# Design review: a nanobody against the YcgL domain-containing protein IDAT_07485

The starting design is a 121-residue nanobody (VHH) that sits against the YcgL domain-containing protein IDAT_07485 using all three of its CDR loops. Every structure here, and every call on whether binding rises or falls, is computed rather than measured.

Target sequence: MLCAVYRSPKRADTYLYMAHPADFSLLPETLAKSFGQPQKVMVIALNDERKLARLSIAELKQHLEDPGFYLQLPPQPENLLKKELAK

Starting nanobody: EVQLVESGGGLVQPGGSLRLSCAASGFFLSWYWMSWVRQAPGKGLEWIGRIYASGRTDYNPSLKSLVTISRDNSKNTLYLQMNSLRAEDTATYYCATNTPGGPGEIRADYWGQGTTVTVSS

Here is the predicted structure of the unmutated complex.
Amino acid sequence: MLCAVYRSPKRADTYLYMAHPADFSLLPETLAKSFGQPQKVMVIALNDERKLARLSIAELKQHLEDPGFYLQLPPQPENLLKKELAK
Amino acid sequence: EVQLVESGGGLVQPGGSLRLSCAASGFFLSWYWMSWVRQAPGKGLEWIGRIYASGRTDYNPSLKSLVTISRDNSKNTLYLQMNSLRAEDTATYYCATNTPGGPGEIRADYWGQGTTVTVSS
């Protein structure tokens, strides 16, 4: 399975993952408007050998089934809540 | 800026009911899978359930009869309805985005700060 990765011109450090070739009609209008014109970064093969920063390949595939995309927003800044949860 | 703010916690008697809210800003809830997770004092995280972007729900089997997850897209707010509360339901309750899997693995892209529920006579 191939996945296309796009960068947002409107939202810093924001990336959109979709099955390649991408069908942008799958995006909610609110998301498409917020994201802006997708700027293709790469196409990757979704196999067990690839490591992703936020989620597993299996999890990404699940998001590509429902809702048809995975939107990666900038990482949550470290805060006291995260430290409490790690205890 | 992305924020998740839980509210509705407090002191409740055993057998009572409570509805928690999670207000989201900086994104729309329908873009993501949303989960409720709790942590009892001195315990690890326990996944309660999730609502998928489609609106479909999935629950921890041990809690399924006691909880209901819903959302109001017009208010961009996630809800957790809890019924028949017991002392063991005393915990801090968090909403979270894109949690993987079921009860074994708990991480998220974004976490709220939590709201505390105390069930006591």

Numbering runs sequentially along each chain, not by an antibody scheme. Residues belong to the binder unless identified as the target's.

In CDR1, W31 lies against target P28, T30, L31, S34 and L71, Y32 meets target L71 and L73, and W33 reaches target Q62, H63 and D66. CDR2 covers target D66 and P67. In CDR3, N98 rests on target H63, R107 pairs with target E59, and Y110 lies along target L73 and Q76. This design is the first lead, and each mutant is built on the current lead.

## S54K+P100Y

S54K+P100Y seems to help predicted binding, and becomes the current lead. S54 hydrogen-bonds to target D66, whereas K54 does so through its backbone and also lies against target D66 and P67. Y100 keeps proline's contact with target E59 and extends to target L55, plausibly burying more surface. Framework L45 and W111 pick up target L85 and L81, while R56 loses its salt bridge to target D66. Neither substitution can be credited alone.

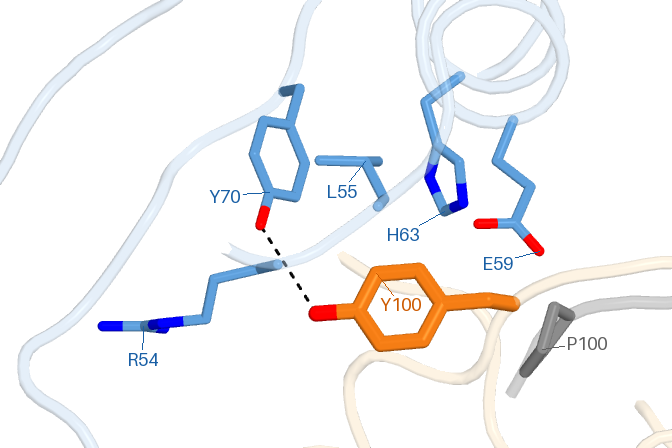
P100Y, with the old side chain in gray, the new one in orange, and target R54, L55, E59, H63 and Y70 in blue. The close-ups each come from a single predicted structure, whose polar contacts are dashed; only those that persist from model to model count as bonds in the text.

## W33F+D109Y

Relative to the current lead, W33F+D109Y is predicted to strongly disfavor complex formation. Phenylalanine cannot make W33's hydrogen bond to the target D66 backbone, and tyrosine lacks the charge that pairs D109 with target R54 in the lead. Either loss could matter, but the mutant cannot be placed reliably enough to read its contacts.

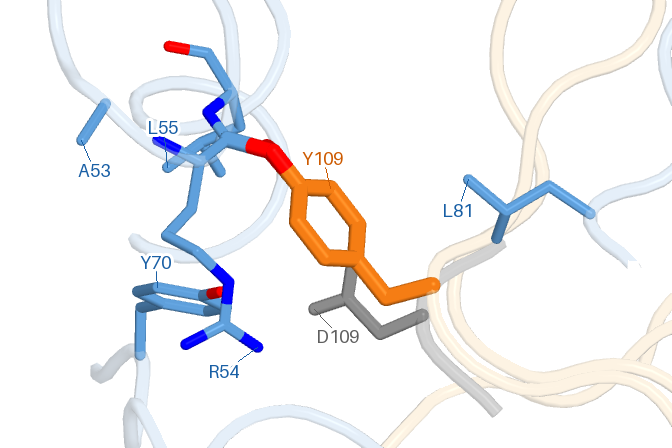
D109Y beside target R54, L55, Y70 and L81.

## W33H+Y100P

Per the model, W33H+Y100P probably lowers affinity sharply. H33 retains target H63 and the bond to the target D66 backbone, though it leaves target Q62. Proline gives up target L55 and only grazes target E59, and K54 loses its hydrogen bond to target D66. With position 33 still engaged, removing the tyrosine looks the likelier cause.

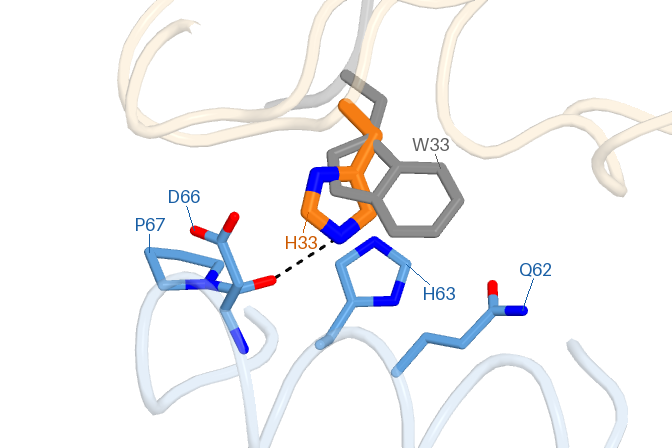
W33H beside target Q62, H63, D66 and P67.

## Y32F+T99F+E105K+R107K

With Y32F+T99F+E105K+R107K, the modelled interaction is reinforced, and all four substitutions carry forward. F32 stays on target L71 and L73, without tyrosine's hydrogen bond to the target L71 backbone. K107 preserves the salt bridge to target E59 and adds a bond to the target R54 backbone. Position 99 loses its backbone bond to target H63, Y100 leaves target L55, and neither F99 nor K105 touches the target consistently. A plain ring may suit the two leucines better, but no substitution is isolated.

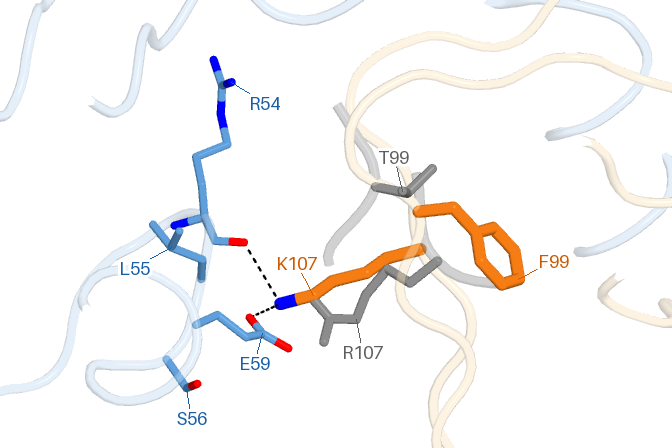
R107K and T99F with target R54, L55, S56 and E59.

## Y52R+A53S+N98D

Y52R+A53S+N98D seems to hurt predicted binding. CDR2 changes little: R52 skims target D66 as tyrosine does, and S53 stays on target P67. In CDR3, D98 loses asparagine's contact with target H63 and only brushes target L71, while K107 loses its bond to target R54. A negative charge may be poorly accommodated at 98.

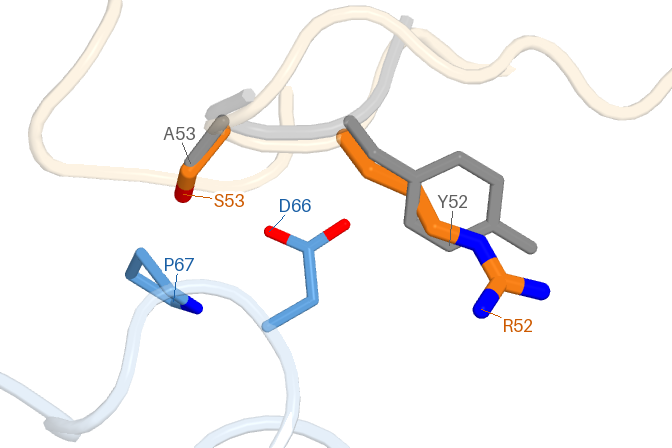
A53S and Y52R near target D66 and P67.

## F32V+W33Y+A53R+N98H

Against the current lead, F32V+W33Y+A53R+N98H is expected to make complex formation much less favorable. V32 reaches target L71 but no longer L73, and Y33 trades target Q62 for P67. R53 adds target P28 and F69, and H98 adds target Y70, yet K54 stops packing against target D66 and P67. The long arginine may displace its neighbor, so new contacts need not mean a better fit.

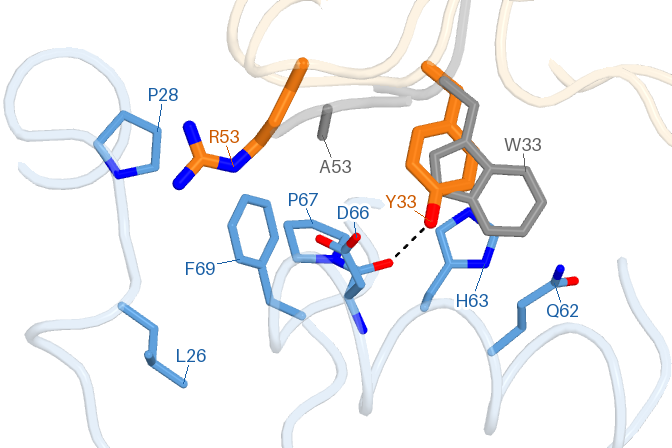
W33Y and A53R among target P28, H63, D66, P67 and F69.

## F32L+W33H+K107N

The model suggests that F32L+W33H+K107N lowers affinity. L32 lets go of target L73, which V2 and F27 now touch, and H33 exchanges target Q62 for P67. The short, neutral N107 loses both the salt bridge to target E59 and the bond to the target R54 backbone, a plausible source of the decline.

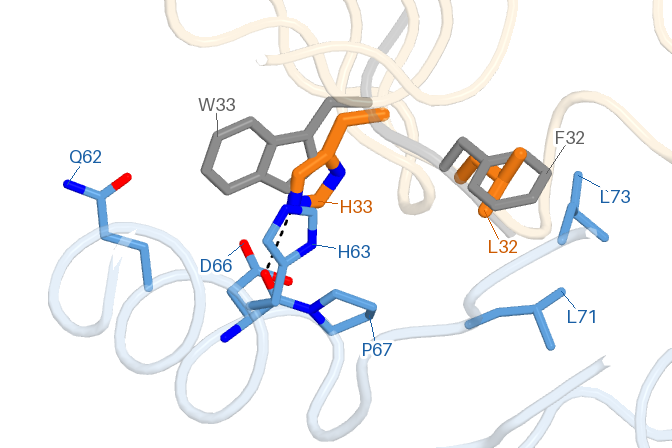
W33H and F32L with target H63, D66, P67, L71 and L73.

## W31Y+W33P+K107R

Due to W31Y+W33P+K107R, the computed interaction is severely undermined. R107 makes the same contacts as lysine, which points toward CDR1. There, Y31 keeps most of tryptophan's partners and bonds to the target L31 backbone, but misses target S34. P33 retains only target H63. Proline cannot donate the hydrogen bond to the target D66 backbone, and it may also distort the loop.

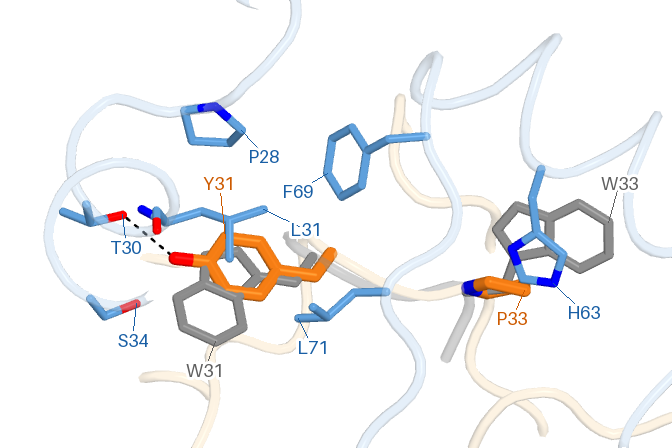
W31Y and W33P with target P28, T30, L31, S34, H63 and L71.

## W31N+K54R

W31N+K54R appears to weaken predicted binding. N31 touches only target L31 and F69, giving up tryptophan's broad coverage and its hydrogen bond to target T30. R54 keeps lysine's contacts and adds a bond to the target E65 backbone. That addition apparently cannot offset a small polar residue on a largely nonpolar patch.

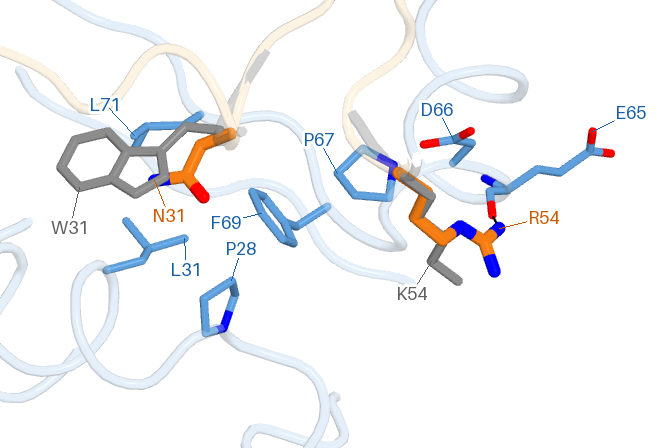
W31N and K54R with target L31, E65, D66, P67 and F69.

## F32Y+Y52Q

Compared with the current lead, F32Y+Y52Q is predicted to disfavor complex formation by a wide margin. Y32 holds target L71 and L73 and regains its bond to the target L71 backbone. Q52, like the tyrosine it replaces, hardly reaches target D66. The contacts do not explain so large a drop.

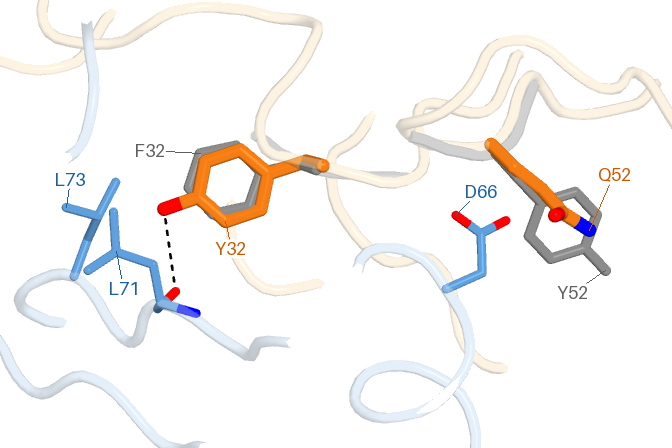
F32Y and Y52Q near target D66, L71 and L73.

## G26A+F28L+W33Y

Per the model, G26A+F28L+W33Y probably reduces affinity. All three CDR1 positions keep their partners: A26 bonds through its backbone to target R11, L28 rests on target T30, and Y33 engages target Q62, H63 and D66. K54 no longer packs against target D66, but the contacts offer no clear cause.

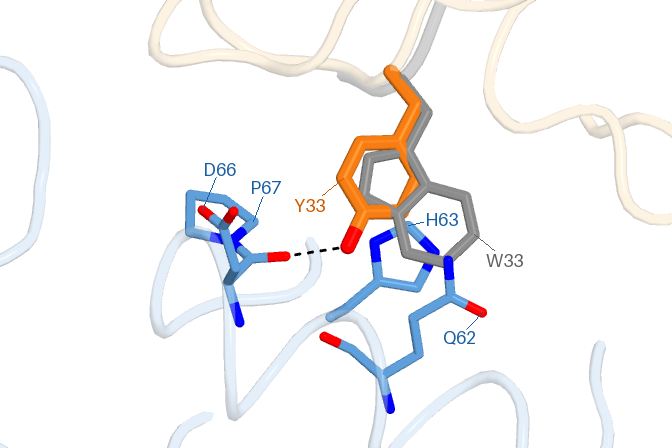
W33Y beside target Q62, H63, D66 and P67.

## W31Y+F32H+W33P+K54R

With W31Y+F32H+W33P+K54R, the modelled interaction is greatly weakened. Y31 loses target S34 and L71 while gaining F69, H32 sets a more polar ring against target L71 and L73, and P33 again keeps only target H63. R54 adds its bond to the target E65 backbone. F28 also leaves target T30 and N98 leaves target H63, suggesting a disturbance that spreads beyond the substituted positions.

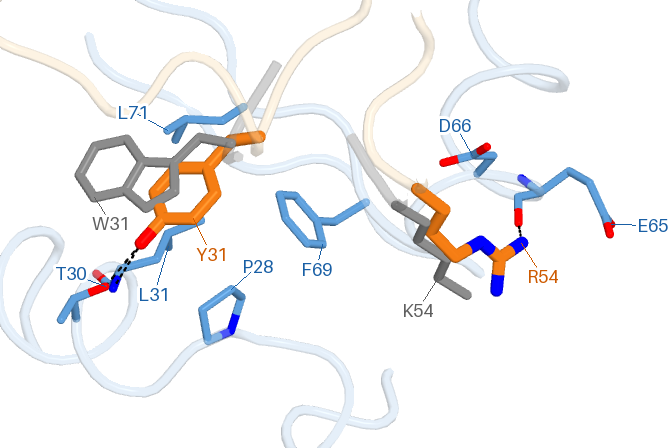
W31Y and K54R with target P28, T30, L31, E65, D66 and F69.

## W33M+Y52W+N98L+Y100N

W33M+Y52W+N98L+Y100N seems to hurt predicted binding badly. W52 gains packing against target Q62 and D66, and N100 stays on target E59 while bonding to target Q62. However, M33 cannot bond to the target D66 backbone, L98 scarcely meets target H63, and K107 loses its salt bridge to target E59. These losses presumably outweigh the gains.

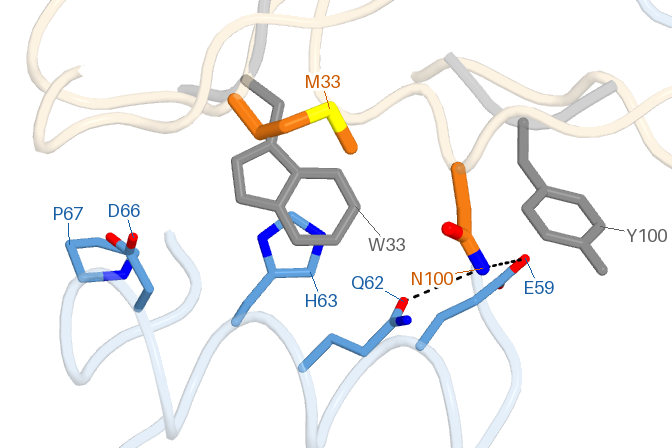
W33M and Y100N with target E59, Q62, H63 and D66.

## F32I+W33T+K107N

Relative to the current lead, F32I+W33T+K107N is computed to strongly disfavor complex formation. The nanobody shifts on the target. I32 loses target L71, T33 swaps tryptophan's contacts for a hydrogen bond to target H63, and N107 holds target R54 but not E59. New salt bridges, from R56 to target D66 and D109 to target R54, apparently fail to compensate for the shortened side chains.

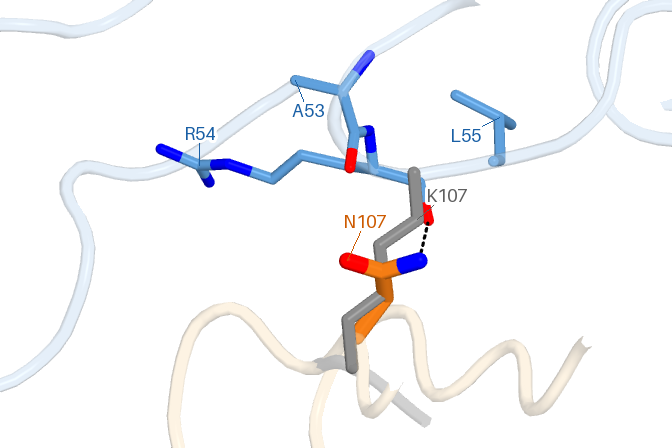
K107N near target A53, R54 and L55, with the old binder laid onto the new pose.

## W33R+Y110H

According to the model, W33R+Y110H likely lowers affinity. H110 reproduces tyrosine's contacts with target L73, P74 and Q76. R33 keeps target H63 but loses target Q62 and the bond to the target D66 backbone, while K54 stops packing on target D66 and P67. Position 33 is the likelier cause, perhaps because a flexible chain positions its hydrogen-bond donor less well than a ring does.

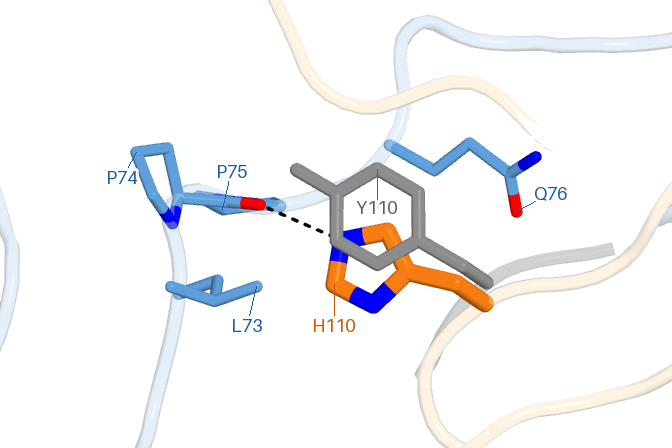
Y110H along target L73, P74, P75 and Q76.

## F32Y+W33Y+Y100P+G101T

Due to F32Y+W33Y+Y100P+G101T, the predicted interaction is heavily undermined. Y32 regains its bond to the target L71 backbone, Y33 keeps tryptophan's partners, and T101, like glycine, makes no lasting contact. P100 only grazes target E59, and K54 loses its packing on target D66 and P67. Both F32Y and Y100P appear in earlier large drops, so either reversal may contribute.

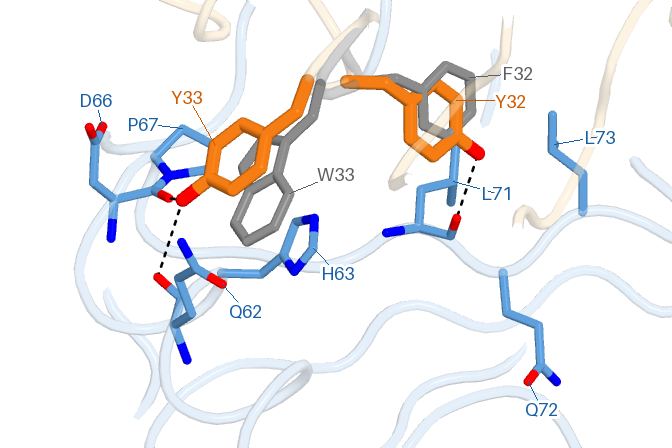
W33Y and F32Y with target Q62, H63, D66, L71 and L73.

## F32V+A53R

F32V+A53R seems to impair predicted binding. V32 loses target L73 and only brushes target L71, although V2 and F27 now reach target L73. R53 again spreads from target P67 to P28 and F69, as K54 loses its packing. The wider reach of arginine does not appear to make up for the missing ring.

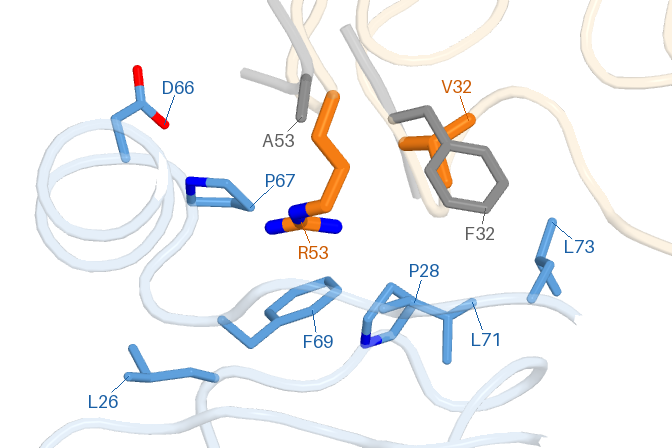
A53R and F32V with target P28, P67, F69, L71 and L73.

## G26I+F28A+N98E+Y110F

Next to the current lead, G26I+F28A+N98E+Y110F is expected to form the complex far less readily. I26 loses the backbone bond to target R11, A28 falls short of target T30, and E98 hardly meets target H63. F110 still lies on target L73 and Q76 but drops the bond to the target P74 backbone. F99 gains target R54 and L55, yet the scattered losses probably add up to more.

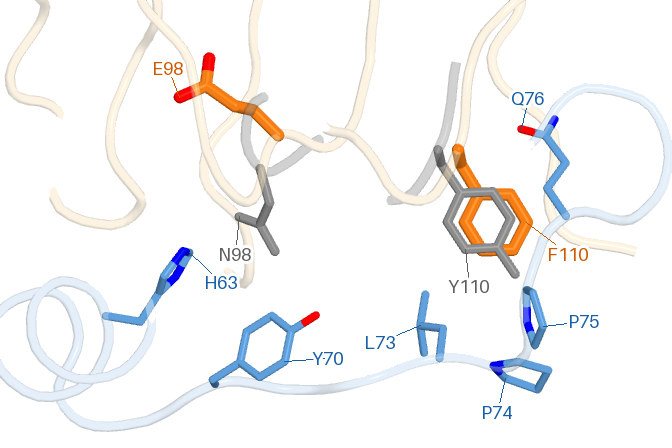
Y110F and N98E with target H63, Y70, L73, P74 and Q76.

## W33H+G101T+Y110T

Per the model, W33H+G101T+Y110T probably boosts affinity, and the mutant becomes the current lead. H33 keeps the bond to the target D66 backbone and moves its packing from target Q62 and H63 to D66 and P67. T110 retains only target Q76, while V2 and F27 cover target L73 and D109 settles against target Y70. T101 has no stable target contact, and K54 stops packing on target D66. No substitution is isolated, but the result suggests that the earlier W33H mutants suffer from their accompanying changes.

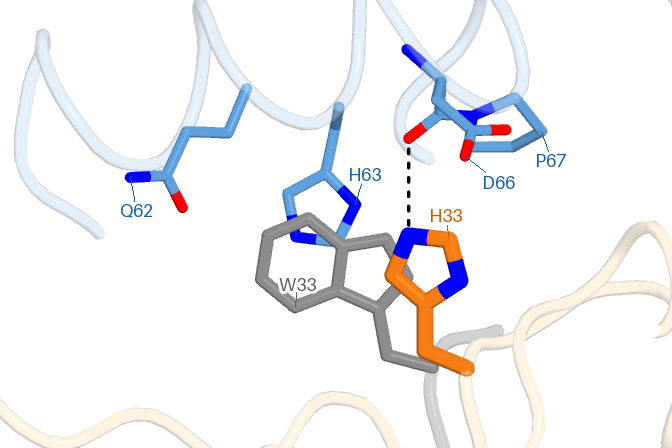
W33H with target Q62, H63, D66 and P67.

## The resulting design

The best design overall carries Y32F+W33H+S54K+T99F+P100Y+G101T+E105K+R107K+Y110T. It is predicted to bind far better than the starting design, and its interface is modelled with confidence.

Final nanobody: EVQLVESGGGLVQPGGSLRLSCAASGFFLSWFHMSWVRQAPGKGLEWIGRIYAKGRTDYNPSLKSLVTISRDNSKNTLYLQMNSLRAEDTATYYCATNFYTGPGKIKADTWGQGTTVTVSS

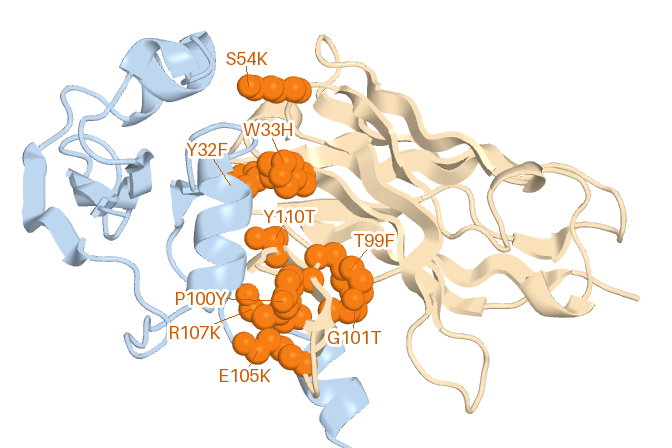
The whole final complex, with the target in pale blue, the binder in pale orange, and side chains that differ from the start as orange spheres.

## What this target wants from a binder

Every mutant combines substitutions, so preferences at single positions are inferences. In CDR1, the predictions favor tryptophan at 31 to span the patch around target P28, L31 and L71, and phenylalanine at 32 against target L71 and L73. At 33 they favor a ring NH that can bond to the target D66 backbone, from histidine or tryptophan. Tyrosine makes that bond too, but appears only in mutants that fall behind. G26 and F28 are worth keeping against target R11 and T30.

In CDR2, the favored arrangement is a small A53 on target P67, with basic K54 and R56 near the acidic target D66. In CDR3, it is N98 on target H63, Y100 on target E59, a long positive side chain at 107 to pair with that glutamate, and D109 by target Y70. Position 110 can shrink to threonine in a design where other residues cover target L73.

The predictions argue against smaller residues at 31, aliphatic or more polar ones at 32, proline at 33 or 100, arginine at 53, acidic residues at 98, and loss of the charge at 107. They also give little reason to chase extra contacts at the expense of these positions.